# Fitting a helical minibinder to a polar protein surface

This site on a cyclophilin-like domain-containing protein posed a problem of mixed chemistry. Amides, carboxylates and backbone groups surrounded a few nonpolar side chains, so a binder had to bury surface while compensating for the hydrogen bonds that polar groups otherwise make with water.

Target sequence: MKIRIKDNSVRFRLTRSEVEEFGNTGHYASHTEFNGSKFGYALQVQDGISELQAGFTDNTITLYVPINLAEEWANTDKVGLANSYTLNSGKPLLLLLEKDFVCLDERSEDESDNYPNPKATIHE

Starting 66-residue minibinder: GVSQEDIDELIRLMRLLPELRAELARAIRAAGKSSEQEIQQLASRIIVVQRRIVKSIERMLEKARQ

Here is the predicted structure of the unmutated complex.
Amino acid sequence: MKIRIKDNSVRFRLTRSEVEEFGNTGHYASHTEFNGSKFGYALQVQDGISELQAGFTDNTITLYVPINLAEEWANTDKVGLANSYTLNSGKPLLLLLEKDFVCLDERSEDESDNYPNPKATIHE
Amino acid sequence: GVSQEDIDELIRLMRLLPELRAELARAIRAAGKSSEQEIQQLASRIIVVQRRIVKSIERMLEKARQ
């Protein structure tokens, strides 16, 4: 499972088998191990919420997914879920849950401030 | 017809459900204010697994009709 943290945002990306596991069981977790600690990131179905929420406890970022949205996302061609969650500070936290596609297509993100690809050489 | 993959998935979910129920029972017995989130999350997982089991049975019945 992939996680991206960029500015005040968190994105989860799952492969097909990981989406199936999450859709069937309501849970999927991974971690990165360090000396003496682990950093966790998990998906968890949650009743009583209407959109994506997130928490950070016990060295783990957990994305909470409404049960019905999790079932729809896992069982259809829906690529992802996304919403902004307003923190108690008033700051928005952008949350994204996406399927990981093996593709050479352009990203949906803005690349205008990126360095040119050093391997994109045209001579002919 | 009903595939072996359909059967294996159903058996796996049927084995998972009592494990989640046992975890929920332990969380309830240990319940203080800090365990309320855990109880709700386990209950939510049980709902998802139960719905998936029912859906799998319905598909198998549909595939088995003549």

The binder's first helix met target Glu21, Asn24 and Thr25, while its second ran past the target's Gly26 loop, the Gln44–Gln46 strand and the helix carrying Ile67 and Glu71. All structures and binding effects were computed, not measured, and may be mistaken.

## 1. R12F+L13I+L16A+R52Q

If tested, R12F+L13I+L16A+R52Q was expected to come out far behind the starting design. It replaced Arg12, which paired with target Glu21, and the side chains at 13, 16 and 52 that met target Asn24 and Thr25. No reliable binding geometry emerged, and no single mutation could be blamed.

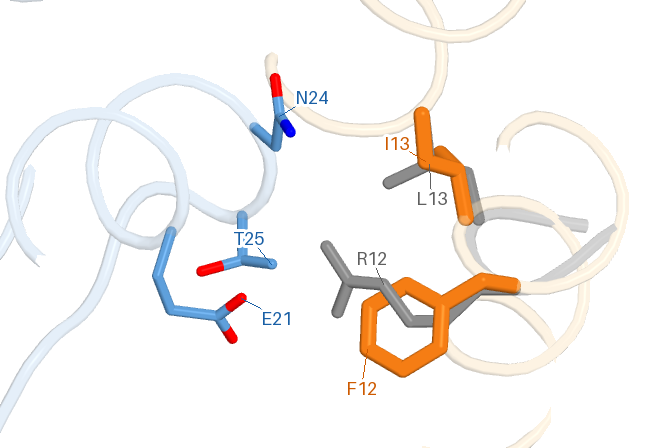
R12F+L13I overlaid on the earlier pose, with old side chains gray, new ones orange, and target Glu21, Asn24 and Thr25 blue. Dashes in these pictures mark polar contacts in a single prediction; a bond that most other predictions lack is treated as absent in the text.

## 2. R45A

The R45A candidate was predicted to bind far less strongly than the parent sequence. Arg45 had hydrogen-bonded to the backbone of target Thr25 and rested against target Gly26, His27 and Gln44. Alanine was probably too short to span that surface, and the candidate could not be placed with confidence.

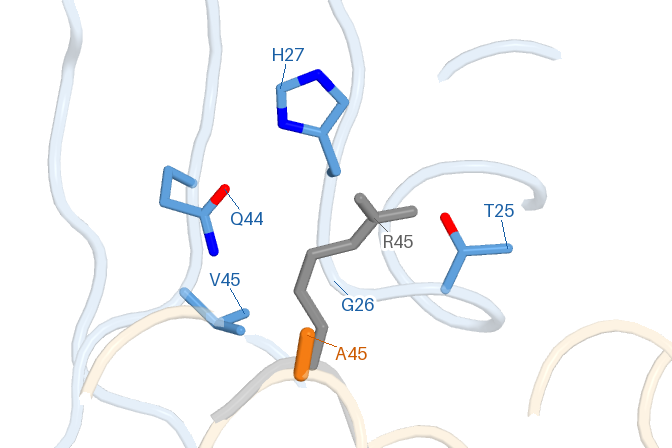
R45A overlaid on the earlier pose, near target Thr25, Gly26, His27 and Gln44.

## 3. R45Q+R52F

I counted R45Q+R52F as a predicted loser for binding. Glutamine shortened the binder's reach at 45, and phenylalanine could not reproduce Arg52's hydrogen bond to target Asn24. Either might have mattered, but the modelled complex was too uncertain to tell.

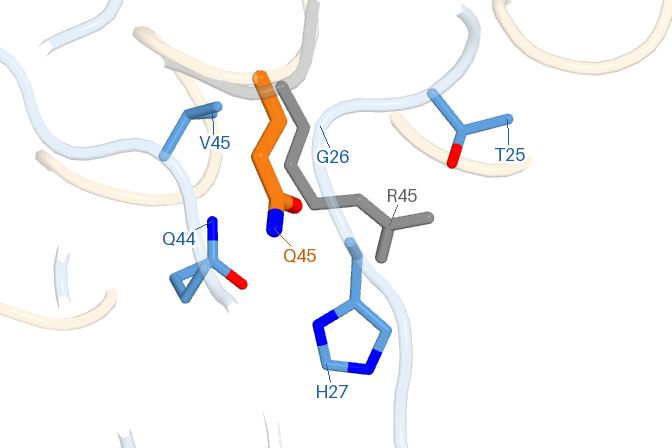
R45Q overlaid on the earlier pose, beside target Thr25, His27 and Gln44.

## 4. E9H

The predicted effect of E9H was stronger binding. On the first helix, Glu9 had hydrogen-bonded to target Asn24, whereas histidine only grazed it, so the contacts did not explain the gain. The mutation was carried forward.

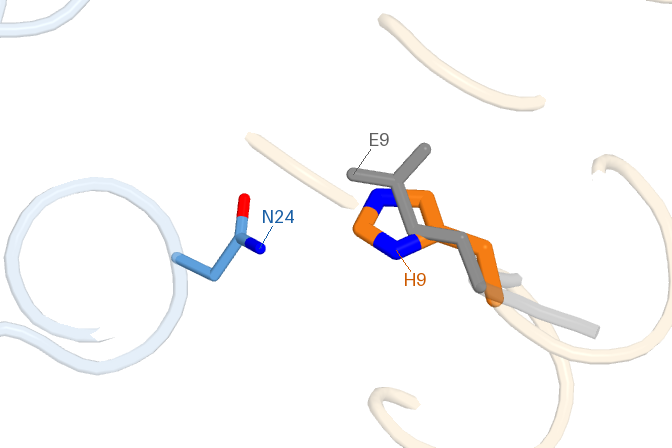
E9H beside target Asn24.

## 5. L16N+Q37R+R45Q+R52K

With L16N+Q37R+R45Q+R52K, computed affinity decreased relative to the parent sequence. Asn16 scarcely reached target Thr25, and Arg37 lost the hydrogen bond to target Tyr64. Gln45 preserved the packing but not the bond to the target's Thr25 backbone, while Lys52 held target Asn75 but released Asn24. Binder Arg12 also parted from target Glu21. These losses plausibly added up.

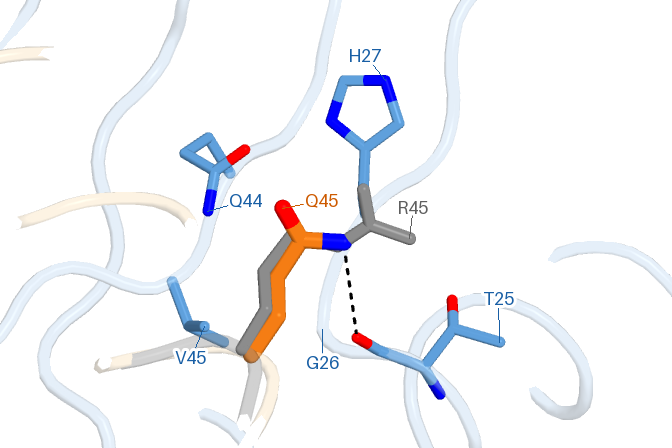
R45Q with target Thr25, Gly26, His27 and Gln44.

## 6. V48F

After V48F, the binder showed a predicted gain in affinity. Valine, midway along the second helix, had touched target Gly26 and Val45; phenylalanine also reached Gly23, Thr25, Ala70 and Glu71. A broad ring can lie close to the backbone where glycines leave it uncovered. That fit apparently outweighed losses nearby, including binder Arg52's hydrogen bond to target Asn24. V48F joined the parent sequence.

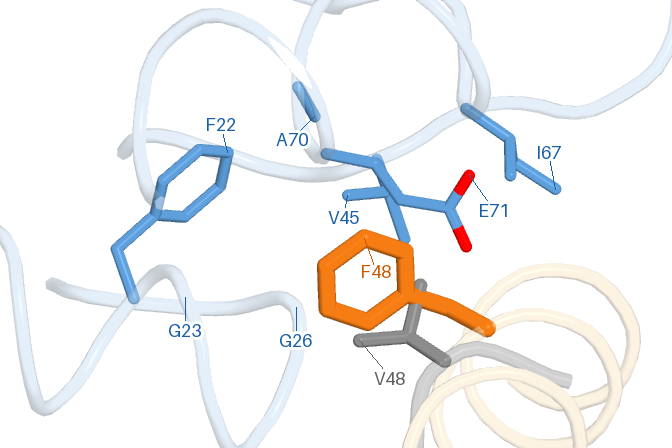
V48F among target Gly23, Gly26, Val45, Ala70 and Glu71.

## 7. L16F+R45G+I47T+F48I

In a test, L16F+R45G+I47T+F48I would have been expected to trail the parent sequence badly. It removed the ring at 48 and the side chain at 45, added bulk beside target Thr25, and put a polar group near target Ile67. Glycine may also have loosened the helix. Without a dependable pose, these causes remained conjecture.

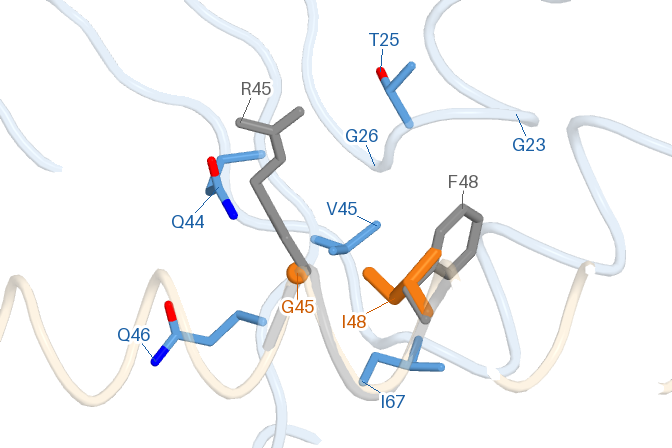
F48I+R45G overlaid on the earlier pose, near target Gly23, Thr25, Gly26, Gln44 and Val45.

## 8. H9F+Q41E+R52K+S56T

The H9F+Q41E+R52K+S56T candidate was modelled as binding about as strongly as the parent sequence, and was not kept. Phe9 and Lys52 settled against target Asn24, Glu41 preserved the contacts with target Gln44 and Tyr64, and position 56 stayed unengaged. Binder Lys55 gained a salt bridge to target Glu71, but Leu13 and Phe48 lost touch with target Asn24 and Ala70, respectively. Gains and losses may have cancelled.

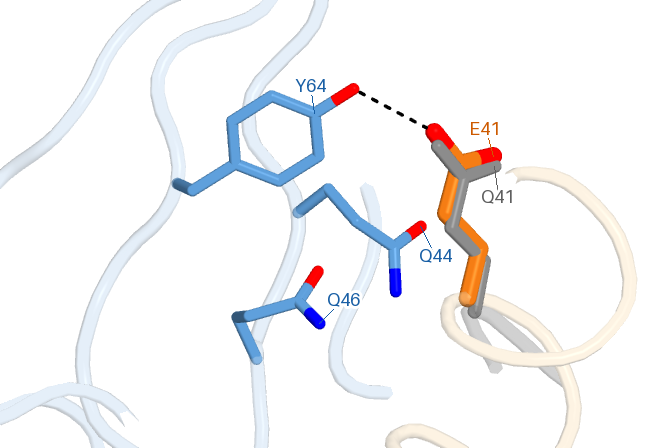
Q41E with target Gln44, Gln46 and Tyr64.

## 9. R45L

I rated R45L neutral for predicted binding, and arginine stayed. Leucine gave up the hydrogen bond to the target's Thr25 backbone but lay against target Gly26 and Gln44. Set beside the alanine result, this suggested that bulk mattered more here than charge, although leucine had been tried with Phe48 present and alanine had not.

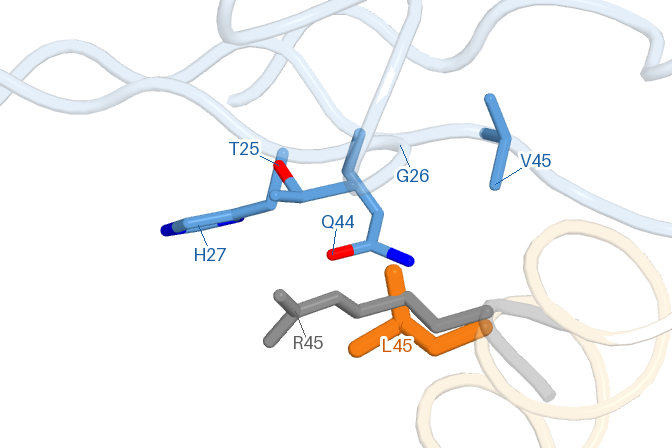
R45L near target Thr25, Gly26 and Gln44.

## 10. F48M

The expected effect of F48M was weaker binding. Methionine still reached target Gly23, Val45, Ala70 and Glu71, but not Thr25 or Gly26, and binder Gln41 lost its hydrogen bond to target Tyr64. A flexible hydrophobic chain seemed a poorer fit than a flat ring.

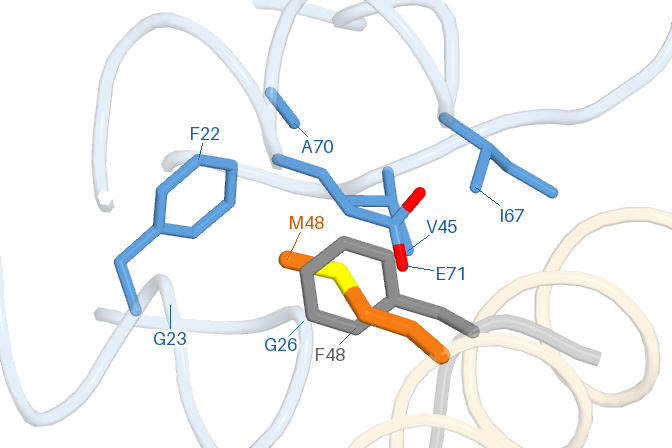
F48M among target Gly23, Gly26, Val45, Ala70 and Glu71.

## 11. Q41L+R51K

With Q41L+R51K, computed affinity roughly matched that of the parent sequence, which was retained. Leu41 kept the backbone hydrogen bond to target Gln44 and exchanged the bond to target Tyr64 for packing against Gln46. Lys51 lost arginine's links to target Asn68 and Glu71 and only brushed Ile67. Those polar contacts were either worth little or offset by the leucine.

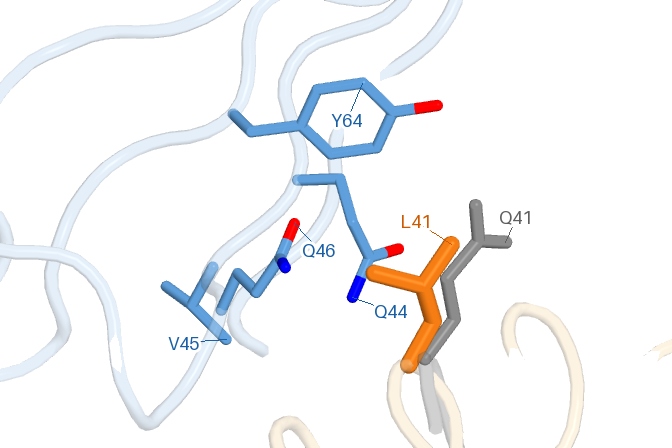
Q41L beside target Gln44, Gln46 and Tyr64.

## 12. R45Q+M60I

After R45Q+M60I, the binder gained predicted affinity over the parent sequence. Gln45 maintained the contacts with the target's Thr25 backbone and Gln44 but left His27, while neither residue at binder position 60 steadily met the target. The contacts offered no clear explanation, and neither mutation was tried alone. Both were carried forward, although R45Q had appeared in losing combinations before Phe48 arrived.

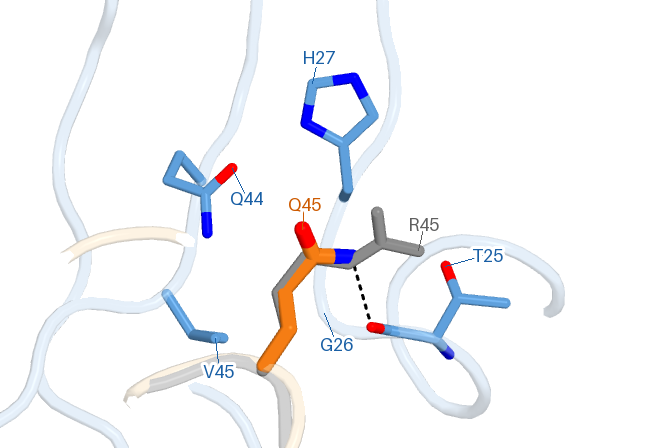
R45Q near target Thr25, His27 and Gln44.

## 13. I47T+F48G

If tested, I47T+F48G was expected to finish far behind the parent sequence. Ile47 had leaned on target Asp47 and Ile67, and Phe48 had covered the patch around target Gly26 and Val45. Shrinking both probably hollowed out the interface, and no credible bound arrangement was found.

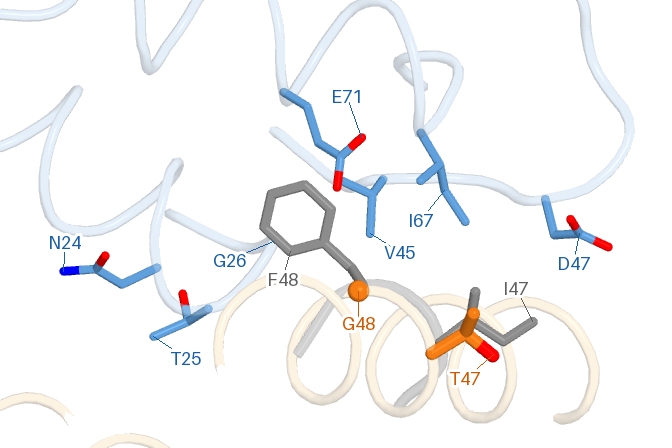
F48G+I47T overlaid on the earlier pose, near target Gly26, Val45, Asp47 and Ile67.

## 14. R12K+Q40S+Q41E+R52K

The R12K+Q40S+Q41E+R52K candidate was predicted to bind more strongly than the parent sequence, and replaced it. Ser40 turned a packing contact with target Gln46 into a hydrogen bond, and binder Gln37 and Ser44 bonded to the same residue. Lys52 left target Glu71 to bond with the target's Gly23 backbone and Asn75, while binder Lys55 took over the salt bridge. Glu41 kept the existing contacts, and Lys12 merely skimmed target Glu21. The richer polar network plausibly helped, though no mutation could be credited alone.

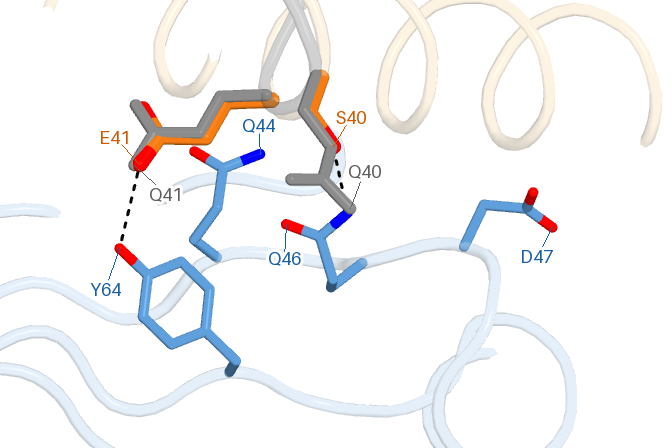
Q41E+Q40S with target Gln44, Gln46, Asp47 and Tyr64.

## 15. K55R

I called K55R neutral for predicted binding. Both side chains formed a salt bridge with target Glu71, suggesting that either positive group served. Lysine stayed.

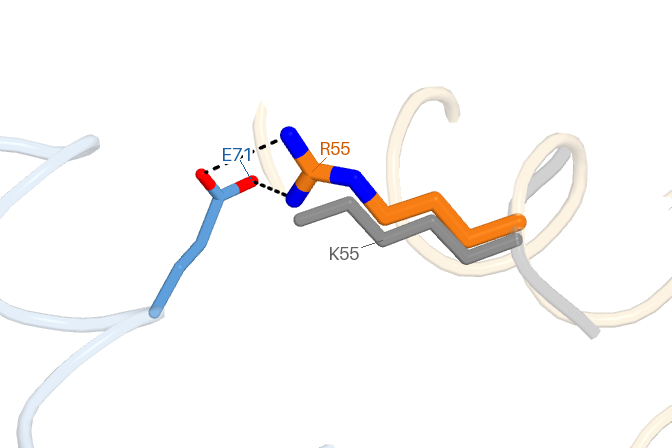
K55R beside target Glu71.

## 16. Q37R+K55R

Q37R+K55R was expected to leave binding about the same, and was not adopted. Arg37 traded hydrogen bonds with target Gln46 and Tyr64 for one with Thr57 and a salt bridge with Asp58, apparently an even exchange. Binder Arg55 again paired with target Glu71.

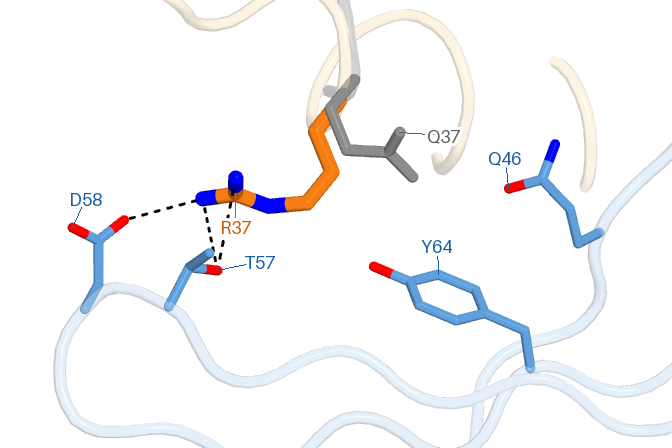
Q37R with target Gln46, Thr57, Asp58 and Tyr64.

## 17. L16N

With L16N, modelled affinity stayed about level with the parent sequence. Leucine's packing against target Thr25 gave way to a hydrogen bond with the target's Asn24 backbone, and binder Gln45 picked up contact with target Gly26. This edge seemed to accept either chemistry, and leucine remained.

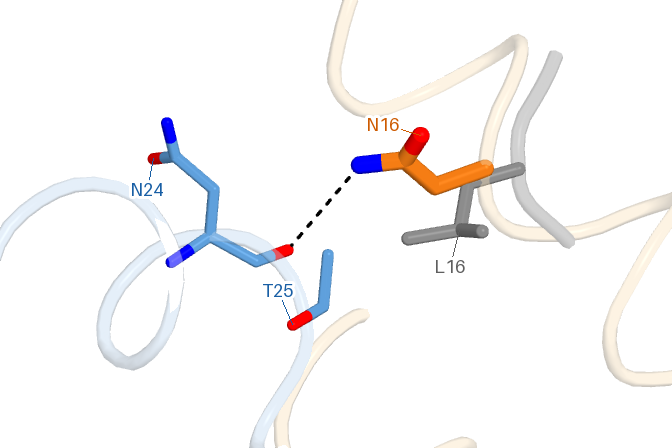
L16N beside target Asn24 and Thr25.

## The resulting design and the target's preferences

The best design was candidate 14, which carried E9H+R12K+Q40S+Q41E+R45Q+V48F+R52K+M60I. It was predicted to bind far better than the starting design, with a confidently modelled interface.

Final sequence: GVSQEDIDHLIKLMRLLPELRAELARAIRAAGKSSEQEISELASQIIFVQRKIVKSIERILEKARQ

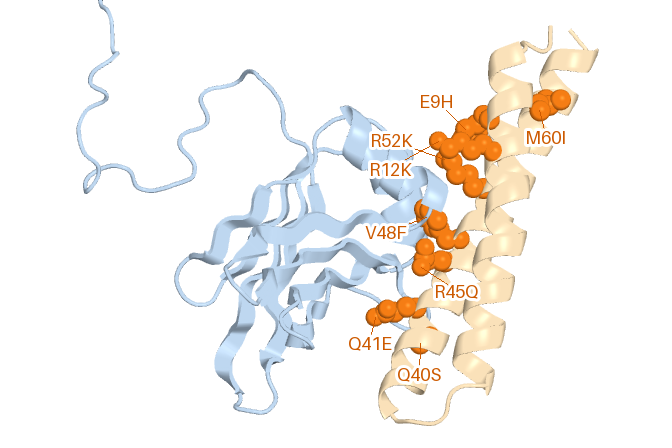
The final complex, with the target pale blue, the binder pale orange and side chains that differ from the start as orange spheres.

The predictions favored an interface carried by the binder's second helix, with phenylalanine at 48 spread over target Gly23, Thr25, Gly26, Val45, Ala70 and Glu71, and Ile47 alongside on target Ile67. With that ring present, binder position 45 accepted arginine, leucine or glutamine, each long enough to reach target Gln44.

Around this center, the favored design supplied hydrogen-bonding side chains at 37, 40 and 44 for target Gln46, lysine at 52 for the target's Gly23 backbone and Asn75, and a positive charge at 55 for target Glu71, although these contacts arrived together. Histidine was preferred to glutamate at binder position 9, while 16, 37, 41 and 51 tolerated substitution in at least some settings.

The predictions argued against valine or methionine in place of Phe48 and, most strongly, against alanine at 45, combinations putting glycine at 45 or 48, and the joint replacement of the side chains facing target Glu21, Asn24 and Thr25 seen in candidate 1.